# Antibody swaps against the KH domain of ribosomal protein uS3

A glutamate at the end of the target's last strand lay where the antibody's two chains met, touching an arginine from each in the starting model. The target was the type-2 KH domain of small ribosomal subunit protein uS3 from Synechococcus sp., and the binder was an antibody Fv. All structures and binding outcomes came from evaluating modelled interfaces, and none was measured.

Target sequence: IRKFIHKKYGSAGISDVLIARKADQLEVELKTARPGVLVGRQGSGIEELRSGIQKTIGDSSRQVRINVVEVE

Starting design: VH: QVQLVQSGAEVKKPGSSVKVSCKASGGTLRSDRIHWVRQAPGQGLEWMGGITPFYDDTDYNQRFKGRVTITADESTSTAYMELSSLRSEDTAVYYCARYRLSLTGLRLDEYWGQGTLVTVSS VL: DIVMTQTPLSLSVTPGQPASISCRSSQSLLEENAAIDLHWYLQKPGQSPQLLIYFLSYRASGVPDRFSGSGSGTDFTLKISRVEAEDVGVYYCMQSLQRPRTFGQGTKLEIK

Co-folded model of the target and the binder:
């Protein structure tokens, strides 16, 4: 999962990736100083990121939630 | 649902310090960023700084030149803002605000405390 | 610091009429392939500020669709298609591209 995120957003200013597994969902937290870069123009690419994470874990039944942790 | 409850109003003398608390109910302060914003009477909003408690990551408005210290205690879900060397122009309402951005659904949740009046007078 | 300048500073509107508030930044907020870090807040009388619009044009939870935000580089607009009584208060734009985060000076909206 970390490899996929860094491959897709390698220059996006992500400094850490935290992953928490719960019974029916996967929470992914992306640490960044630049939240607007992750949102992108008009939210483009967010669904691609979510679906790519689901493919990486091989469990399409588990919900993926992606949160941003803003840092300096 | 989610509430931020701030400590009560304070009257302070010039040169003293004040520490305002901001307690989250119905959630954790872990990964949400907490911002502090003040508003002098009849004036606009001024950002003071913020903290992300999990990383103990702080930033400050340089206008305050080290007079402000922002901390958080995850165990009590409480953030603190301390302002030292108080002056009369520091008389204001001080707000905390909790910010959370979710990319799934592209949703930004932001909640504000009720504000804390700090009056600095001799 | 990025200075945010709002016009008008005060606005009196008949209920049901549209309203428009302008915000101008001293530097471009445009960044390649990034959302625009321009947000709008409403402070109703006697209340704390509340988020209204984030990243230029997204409405916060519970904000009716009569509110819309738009703009480019340095010029931004908040529009209310039909003003209602509960819209009274002071509106602020805010940029979060650079530190310190800065607010406009506010636009007071009143019902006449």
């Amino acid at each position: 999962i970390r490899k996929f995120i860094h491959k897709k957003y390698g220059s996006a200013g992500i400094s850490d990736v935290l992953i928490a597994r719960k019974a029916d969902q996967l929470e992914v937290e992306l640490k960044t100083a630049r939240p607007g870069v992750l949102v992108g123009r008009q939210g483009s690419g967010i669904e691609e990121l979510r679906s790519g994470i689901q493919k990486t874990i091989g469990d399409s039944s588990r919900q993926v939630r992606i949160n941003v942790v803003e840092v300096e | 649902q989610v509430q931020l409850v701030q400590s009560g109003a304070e009257v302070k003398k010039p040169g003293s310090s004040v520490k305002v608390s901001c307690k989250a109910s119905g959630g954790t302060l872990r990964s949400d960023r907490i911002h502090w914003v003040r508003q002098a009477p009849g004036q606009g909003l001024e950002w003071m700084g913020g903290i992300t408690p999990f990383y103990d990551d702080t930033d400050y408005n340089q206008r305050f030149k080290g007079r402000v210290t922002i901390t958080a205690d995850e165990s009590t879900s409480t953030a603190y803002m301390e302002l030292s060397s108080l002056r009369s122009e520091d008389t204001a309402v001080y707000y905390c605000a909790r910010y959370r951005l979710s990319l799934t659904g592209l949703r930004l949740d932001e909640y504000w405390g009720q504000g804390t009046l700090v009056t600095v007078s001799s | 610091d990025i200075v945010m300048t709002q016009t008008p500073l005060s606005l009196s509107v008949t209920p049901g009429q549209p309203a428009s508030i302008s915000c101008r930044s001293s530097q471009s907020l445009l960044e390649e392939n990034a959302a625009i870090d321009l947000h709008w807040y409403l402070q109703k009388p006697g209340q704390s500020p509340q988020l209204l619009i984030y990243f230029l044009s997204y409405r916060a939870s519970g904000v009716p669709d009569r509110f819309s935000g738009s703009g480019s580089g340095t010029d931004f607009t908040l529009k209310i298609s039909r003003v209602e009584a509960e819209d009274v208060g002071v509106y602020y734009c805010m940029q979060s591209l650079q530190r310190p985060r800065t607010f406009g000076q506010g636009t007071k909206l009143e019902i006449k």

HC and LC mark the antibody's heavy and light chains, and residues without either label belong to the target. Numbering runs sequentially along each chain, without an antibody scheme. Each trial was built on and compared with the working design, the best one up to that point.

## Trial 1: LC Tyr58 to His and LC Arg101 to His

The two histidine swaps underperformed in silico and were dropped. LC Tyr58 in CDR-L2 had hydrogen-bonded to the Gly43 backbone, and LC Arg101 in CDR-L3 had formed a salt bridge with Glu70. The variant could not be placed reliably on the target, so its contacts offered no explanation.

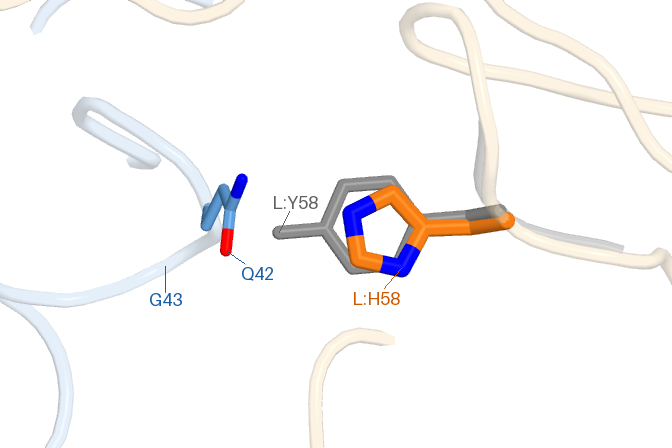
LC Tyr58 to His beside Gln42 and Gly43, with the old side chain gray, the new one orange and target residues blue. Throughout, dashed lines are the polar contacts of just the one model drawn; the text goes by what most predictions agree on, which may be fewer bonds.

## Trial 2: HC Ser102 to Thr and LC Leu30 to Phe

This pair was predicted to boost binding and entered the working design. In CDR-H3, HC Ser102 had only grazed Ile66 and Asn67, whereas threonine hydrogen-bonded to Asn67. In CDR-L1, LC Leu30 had lacked a steady partner, whereas the larger phenylalanine lay against Arg41. HC Leu103 also reached Leu38. Either swap could have supplied the gain.

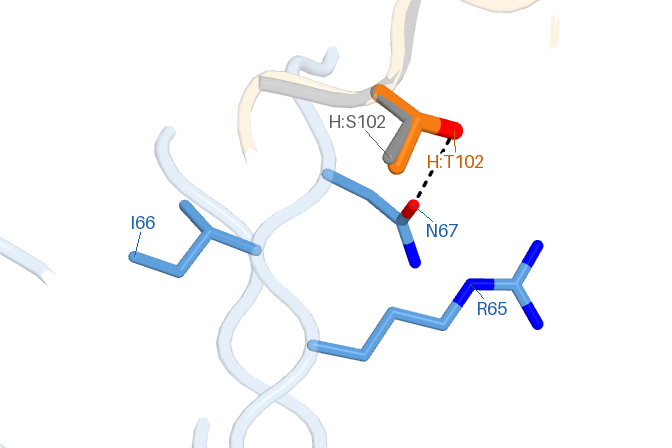
HC Ser102 to Thr beside target Arg65, Ile66 and Asn67.

## Trial 3: HC Asp57 to Asn and HC Arg100 to Leu

With these swaps the design ranked worse, and neither was kept. In CDR-H2, HC Asn57 touched Val71 and Glu72 and bonded to the Glu72 backbone, just as aspartate had. HC position 100 in CDR-H3 had no lasting target contact with either side chain. The contacts left the decline unexplained.

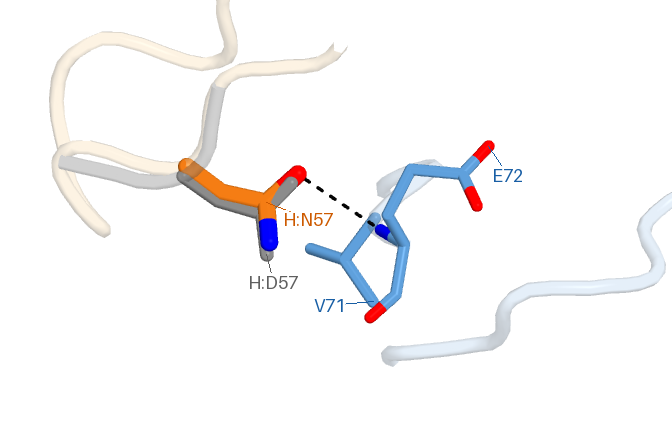
HC Asp57 to Asn near target Val71 and Glu72.

## Trial 4: HC Arg30 to Lys and HC Phe54 to His

The swaps left predicted binding about the same, so the working design stood. Lysine in CDR-H1 lost the salt bridge from HC Arg30 to Glu29, and histidine in CDR-H2 lost the faint touch of HC Phe54 on Leu18. Neither contact appeared essential.

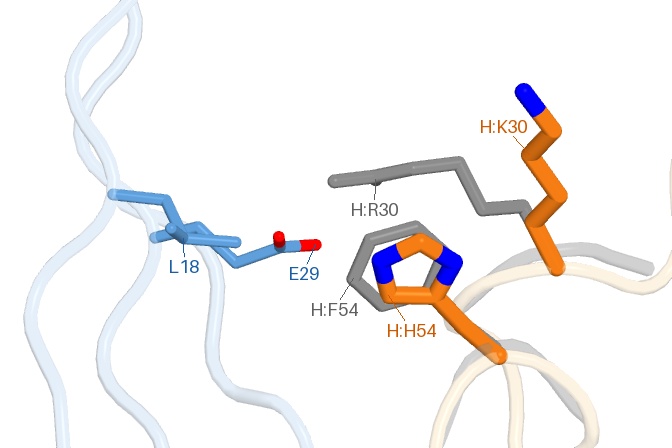
HC Arg30 to Lys and HC Phe54 to His, with target Leu18 and Glu29.

## Trial 5: HC Thr102 to Val and LC Arg101 to Asn

The modelled interaction got weaker with this pair, which was discarded. Valine, shaped like threonine but lacking its hydroxyl, lost the hydrogen bond to Asn67. The short, neutral LC Asn101 lost the salt bridge to Glu70, and HC Arg33 lost its bond to that residue's backbone. HC Thr104 gained a backbone bond to Ile66, but HC Arg107 approached the like-charged Arg65. The missing polar contacts probably contributed.

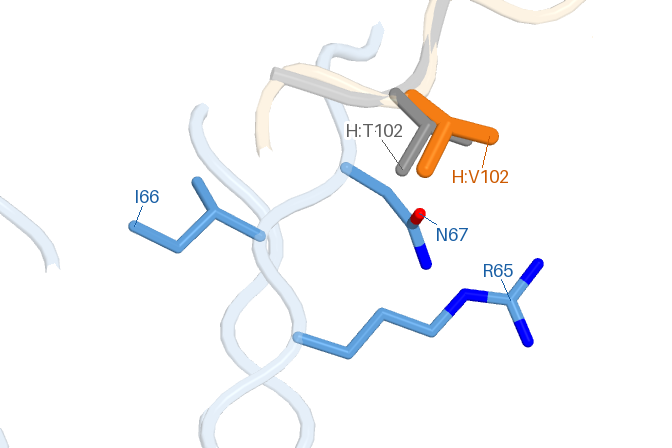
HC Thr102 to Val alongside target Arg65, Ile66 and Asn67.

## Trial 6: HC Thr52 to Val, HC Arg100 to Leu and LC Leu97 to Tyr

By the model, this variant was less likely to bind, and it was set aside. HC Val52 in CDR-H2 traded threonine's bond to the Glu70 backbone for packing against Val69. HC Leu100 newly reached Asn67, LC Tyr97 in CDR-L3 reached Arg34, and HC Tyr55 bonded to Glu29. However, HC Arg33 and HC Tyr99 stopped packing against Glu70, as did HC Asp57 against Glu72, perhaps outweighing those gains.

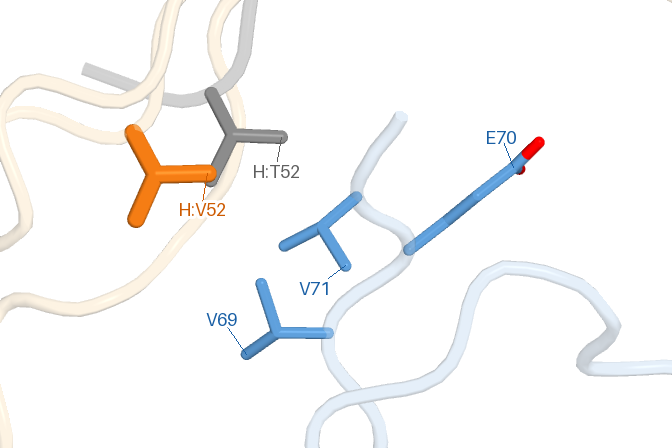
HC Thr52 to Val near target Val69, Glu70 and Val71.

## Trial 7: HC Leu29 to Ser, HC Ile34 to Ala and HC Thr52 to Val

These three swaps outperformed the working design in silico and were carried forward. HC Val52 again exchanged the Glu70 bond for nonpolar contact with Val69, and HC Tyr55 engaged Glu29, while some packing against Gly36, Glu70 and Glu72 disappeared. The two CDR-H1 positions had no steady target contact before or after, so any effect was presumably indirect. Since the same valine had appeared in trial 6, the accompanying swaps probably separated the outcomes.

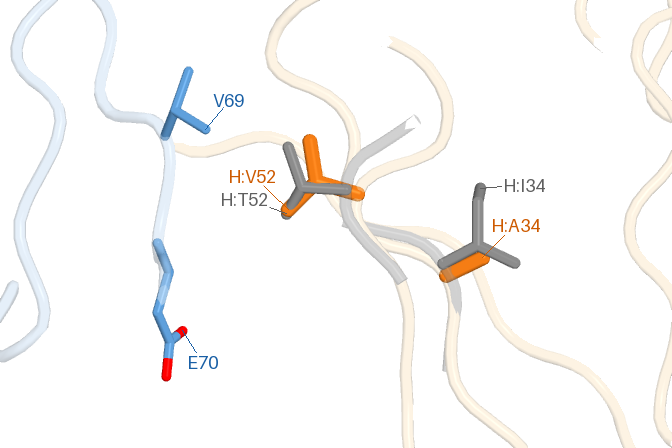
HC Thr52 to Val and HC Ile34 to Ala, with target Val69 and Glu70.

## Trial 8: LC Asn33 to Asp, LC Ala35 to Gly and LC Arg101 to Lys

This set ranked about level with the working design and was not adopted. In CDR-L1, LC Asp33 skimmed Val37, Gly40 and Arg41 as asparagine had. LC Gly35 gave up alanine's packing against Gly36 and Val39, but kept the backbone bond to Gly36 and added one to Gly40. LC Lys101 preserved the Glu70 salt bridge, suggesting that either positive side chain could serve.

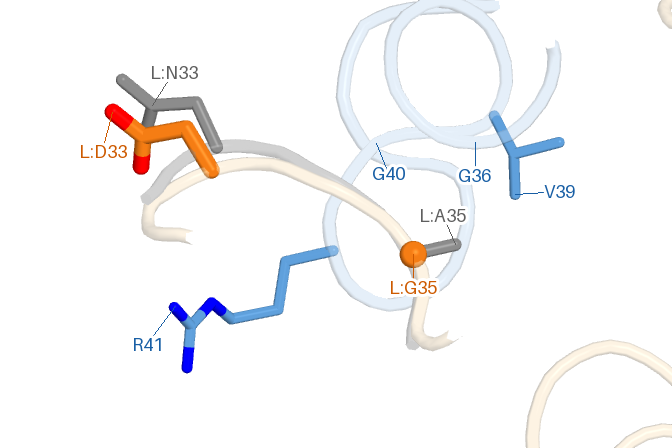
LC Ala35 to Gly and LC Asn33 to Asp beside target Gly36, Val39, Gly40 and Arg41.

## Trial 9: HC Asp57 to Asn and HC Gly105 to Pro

The modelled interaction got stronger, and both swaps joined the working design. HC Asn57 kept aspartate's contacts with Val71 and the Glu72 backbone. HC Pro105, like glycine, made no steady contact, but its CDR-H3 neighbours changed partners. HC Thr104 left Arg65 and bonded to the Val64 backbone, HC Thr102 lost its Asn67 bond, and HC Leu103 left Val39. Proline may have stiffened the loop usefully, although it was never tested alone.

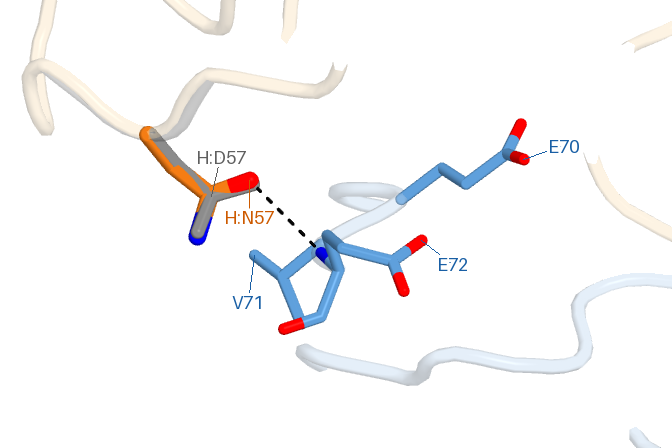
HC Asp57 to Asn beside target Glu70, Val71 and Glu72.

## Trial 10: HC Leu103 to Thr and HC Leu106 to Val

Shortening both CDR-H3 leucines ranked far worse, so they were retained. HC Thr103 still touched Ile46 and Ile66 but no longer Val68, while HC Val106 kept leucine's partners, Val39 and Ile46. Hydrogen bonds from HC Leu101 and HC Thr104 to the backbone of Val64, Ile66 and Val68 vanished. The leucines probably filled this hydrophobic patch and held the loop against the target strand.

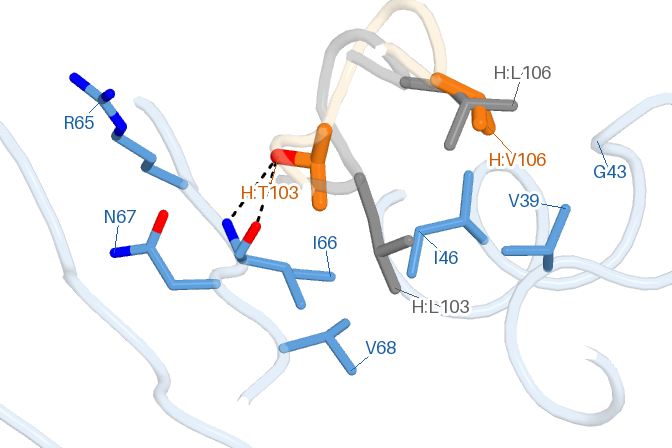
HC Leu103 to Thr and HC Leu106 to Val among target Val39, Ile46, Ile66 and Val68.

## Trial 11: HC Leu101 to Tyr and LC Arg99 to Ser

These swaps were predicted to diminish binding sharply and were rejected. HC Tyr101 kept leucine's packing and backbone bond with Val68 and also reached Pro35 and Glu70. In CDR-L3, LC Arg99 had formed salt bridges with Glu70 and Glu72, whereas serine merely brushed Glu72. HC Arg33 traded packing against Glu70 for a Glu72 salt bridge. Lost charge pairing was a plausible cause, as was crowding by tyrosine.

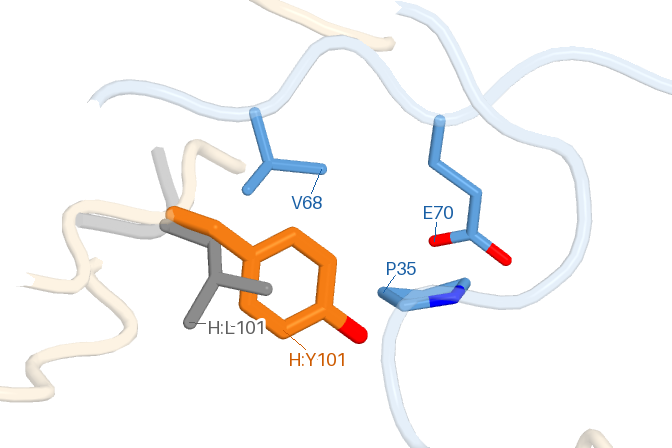
HC Leu101 to Tyr near target Pro35, Val68 and Glu70.

## Trial 12: HC Tyr99 to Arg and HC Thr104 to Phe

This CDR-H3 pair underperformed in silico and was not kept. HC Arg99 replaced tyrosine's hydrogen bond to Glu70 with a salt bridge. HC Phe104 added packing against Ile46 and Leu49 but lost threonine's bonds to the Val64 and Ile66 backbone. Those bonds may have mattered more than extra hydrophobic surface.

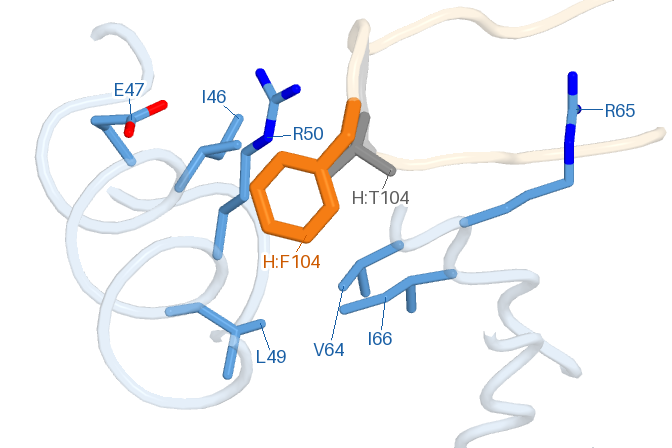
HC Thr104 to Phe among target Ile46, Leu49, Arg50, Val64 and Ile66.

## Trial 13: LC Glu31 to Ala and LC Asn33 to Ile

The model made this CDR-L1 variant less likely to bind, leaving the working design unchanged. LC Ala31 lost glutamate's salt bridge to Arg34 and only grazed Arg41, while LC Ile33 stayed as peripheral as asparagine. HC Arg33 also lost its packing against Glu70. The missing charge pair seemed the likeliest cause.

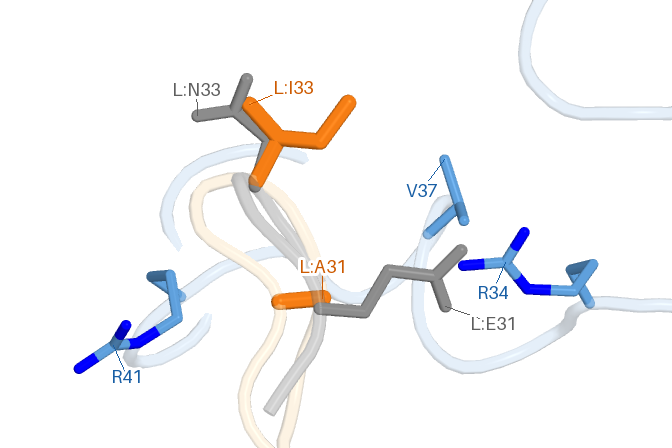
LC Asn33 to Ile and LC Glu31 to Ala, with target Arg34, Val37 and Arg41.

## Trial 14: HC Asn57 to Asp and LC Phe30 to Leu

Restoring these two starting residues weakened the modelled interaction, so both reversals were dropped. HC Asp57 made the same contacts as asparagine, but LC Leu30 scarcely reached Arg41, where phenylalanine had rested. HC Arg33 again lost packing against Glu70. The result fitted a benefit from the aromatic ring without isolating it.

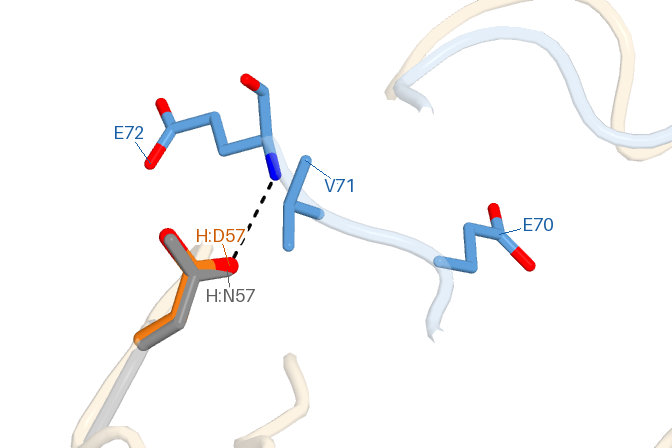
HC Asn57 to Asp next to target Glu70, Val71 and Glu72.

## Trial 15: HC Tyr55 to Asp, LC Phe30 to Tyr and LC Arg101 to His

The combination ranked worse and was discarded. HC Tyr55 in CDR-H2 had bonded to Glu29 and lain across Glu29, Lys31 and Val69, whereas aspartate offered only a salt bridge to Lys31. LC Tyr30 maintained the Arg41 packing, but the mostly neutral LC His101 lost the Glu70 salt bridge. Either loss could have been responsible.

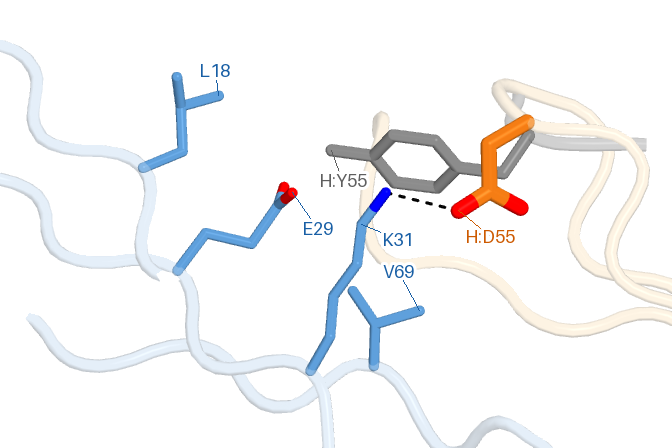
HC Tyr55 to Asp near target Leu18, Glu29, Lys31 and Val69.

## The swaps carried forward

The best design came from trial 9: VH: QVQLVQSGAEVKKPGSSVKVSCKASGGTSRSDRAHWVRQAPGQGLEWMGGIVPFYDNTDYNQRFKGRVTITADESTSTAYMELSSLRSEDTAVYYCARYRLTLTPLRLDEYWGQGTLVTVSS VL: DIVMTQTPLSLSVTPGQPASISCRSSQSLFEENAAIDLHWYLQKPGQSPQLLIYFLSYRASGVPDRFSGSGSGTDFTLKISRVEAEDVGVYYCMQSLQRPRTFGQGTKLEIK

It combined HC Leu29 to Ser, HC Ile34 to Ala, HC Thr52 to Val, HC Asp57 to Asn, HC Ser102 to Thr, HC Gly105 to Pro and LC Leu30 to Phe. It ranked far better than the start, and its interface was predicted with moderate confidence.

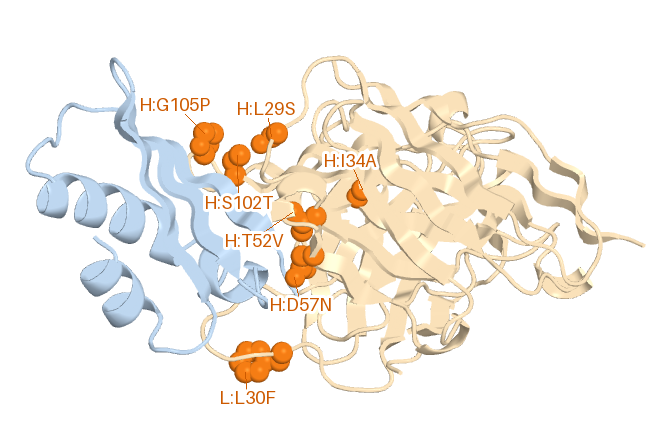
The whole final complex, with the target pale blue, the binder pale orange and side chains changed from the start as orange spheres.

## What the predictions favored

Because swaps always came in groups, these preferences were inferred. The predictions favored a CDR-H3 bonded along the backbone from Val64 to Val68, with leucines at HC 101, 103 and 106 covering Val39, Ile46, Ile66 and Val68, and a small, polar threonine at HC 104.

Around that core they favored complementary charges: positive side chains at LC 99 and 101 for the acidic Glu70 and Glu72 end, and a negative one at LC 31 for Arg34. Aromatic rings suited HC 55, over Lys31 and Val69, and LC 30, against Arg41. The changes to avoid were shortening the core leucines, removing those light-chain salt bridges, and giving up bonds to the target strand for extra bulk.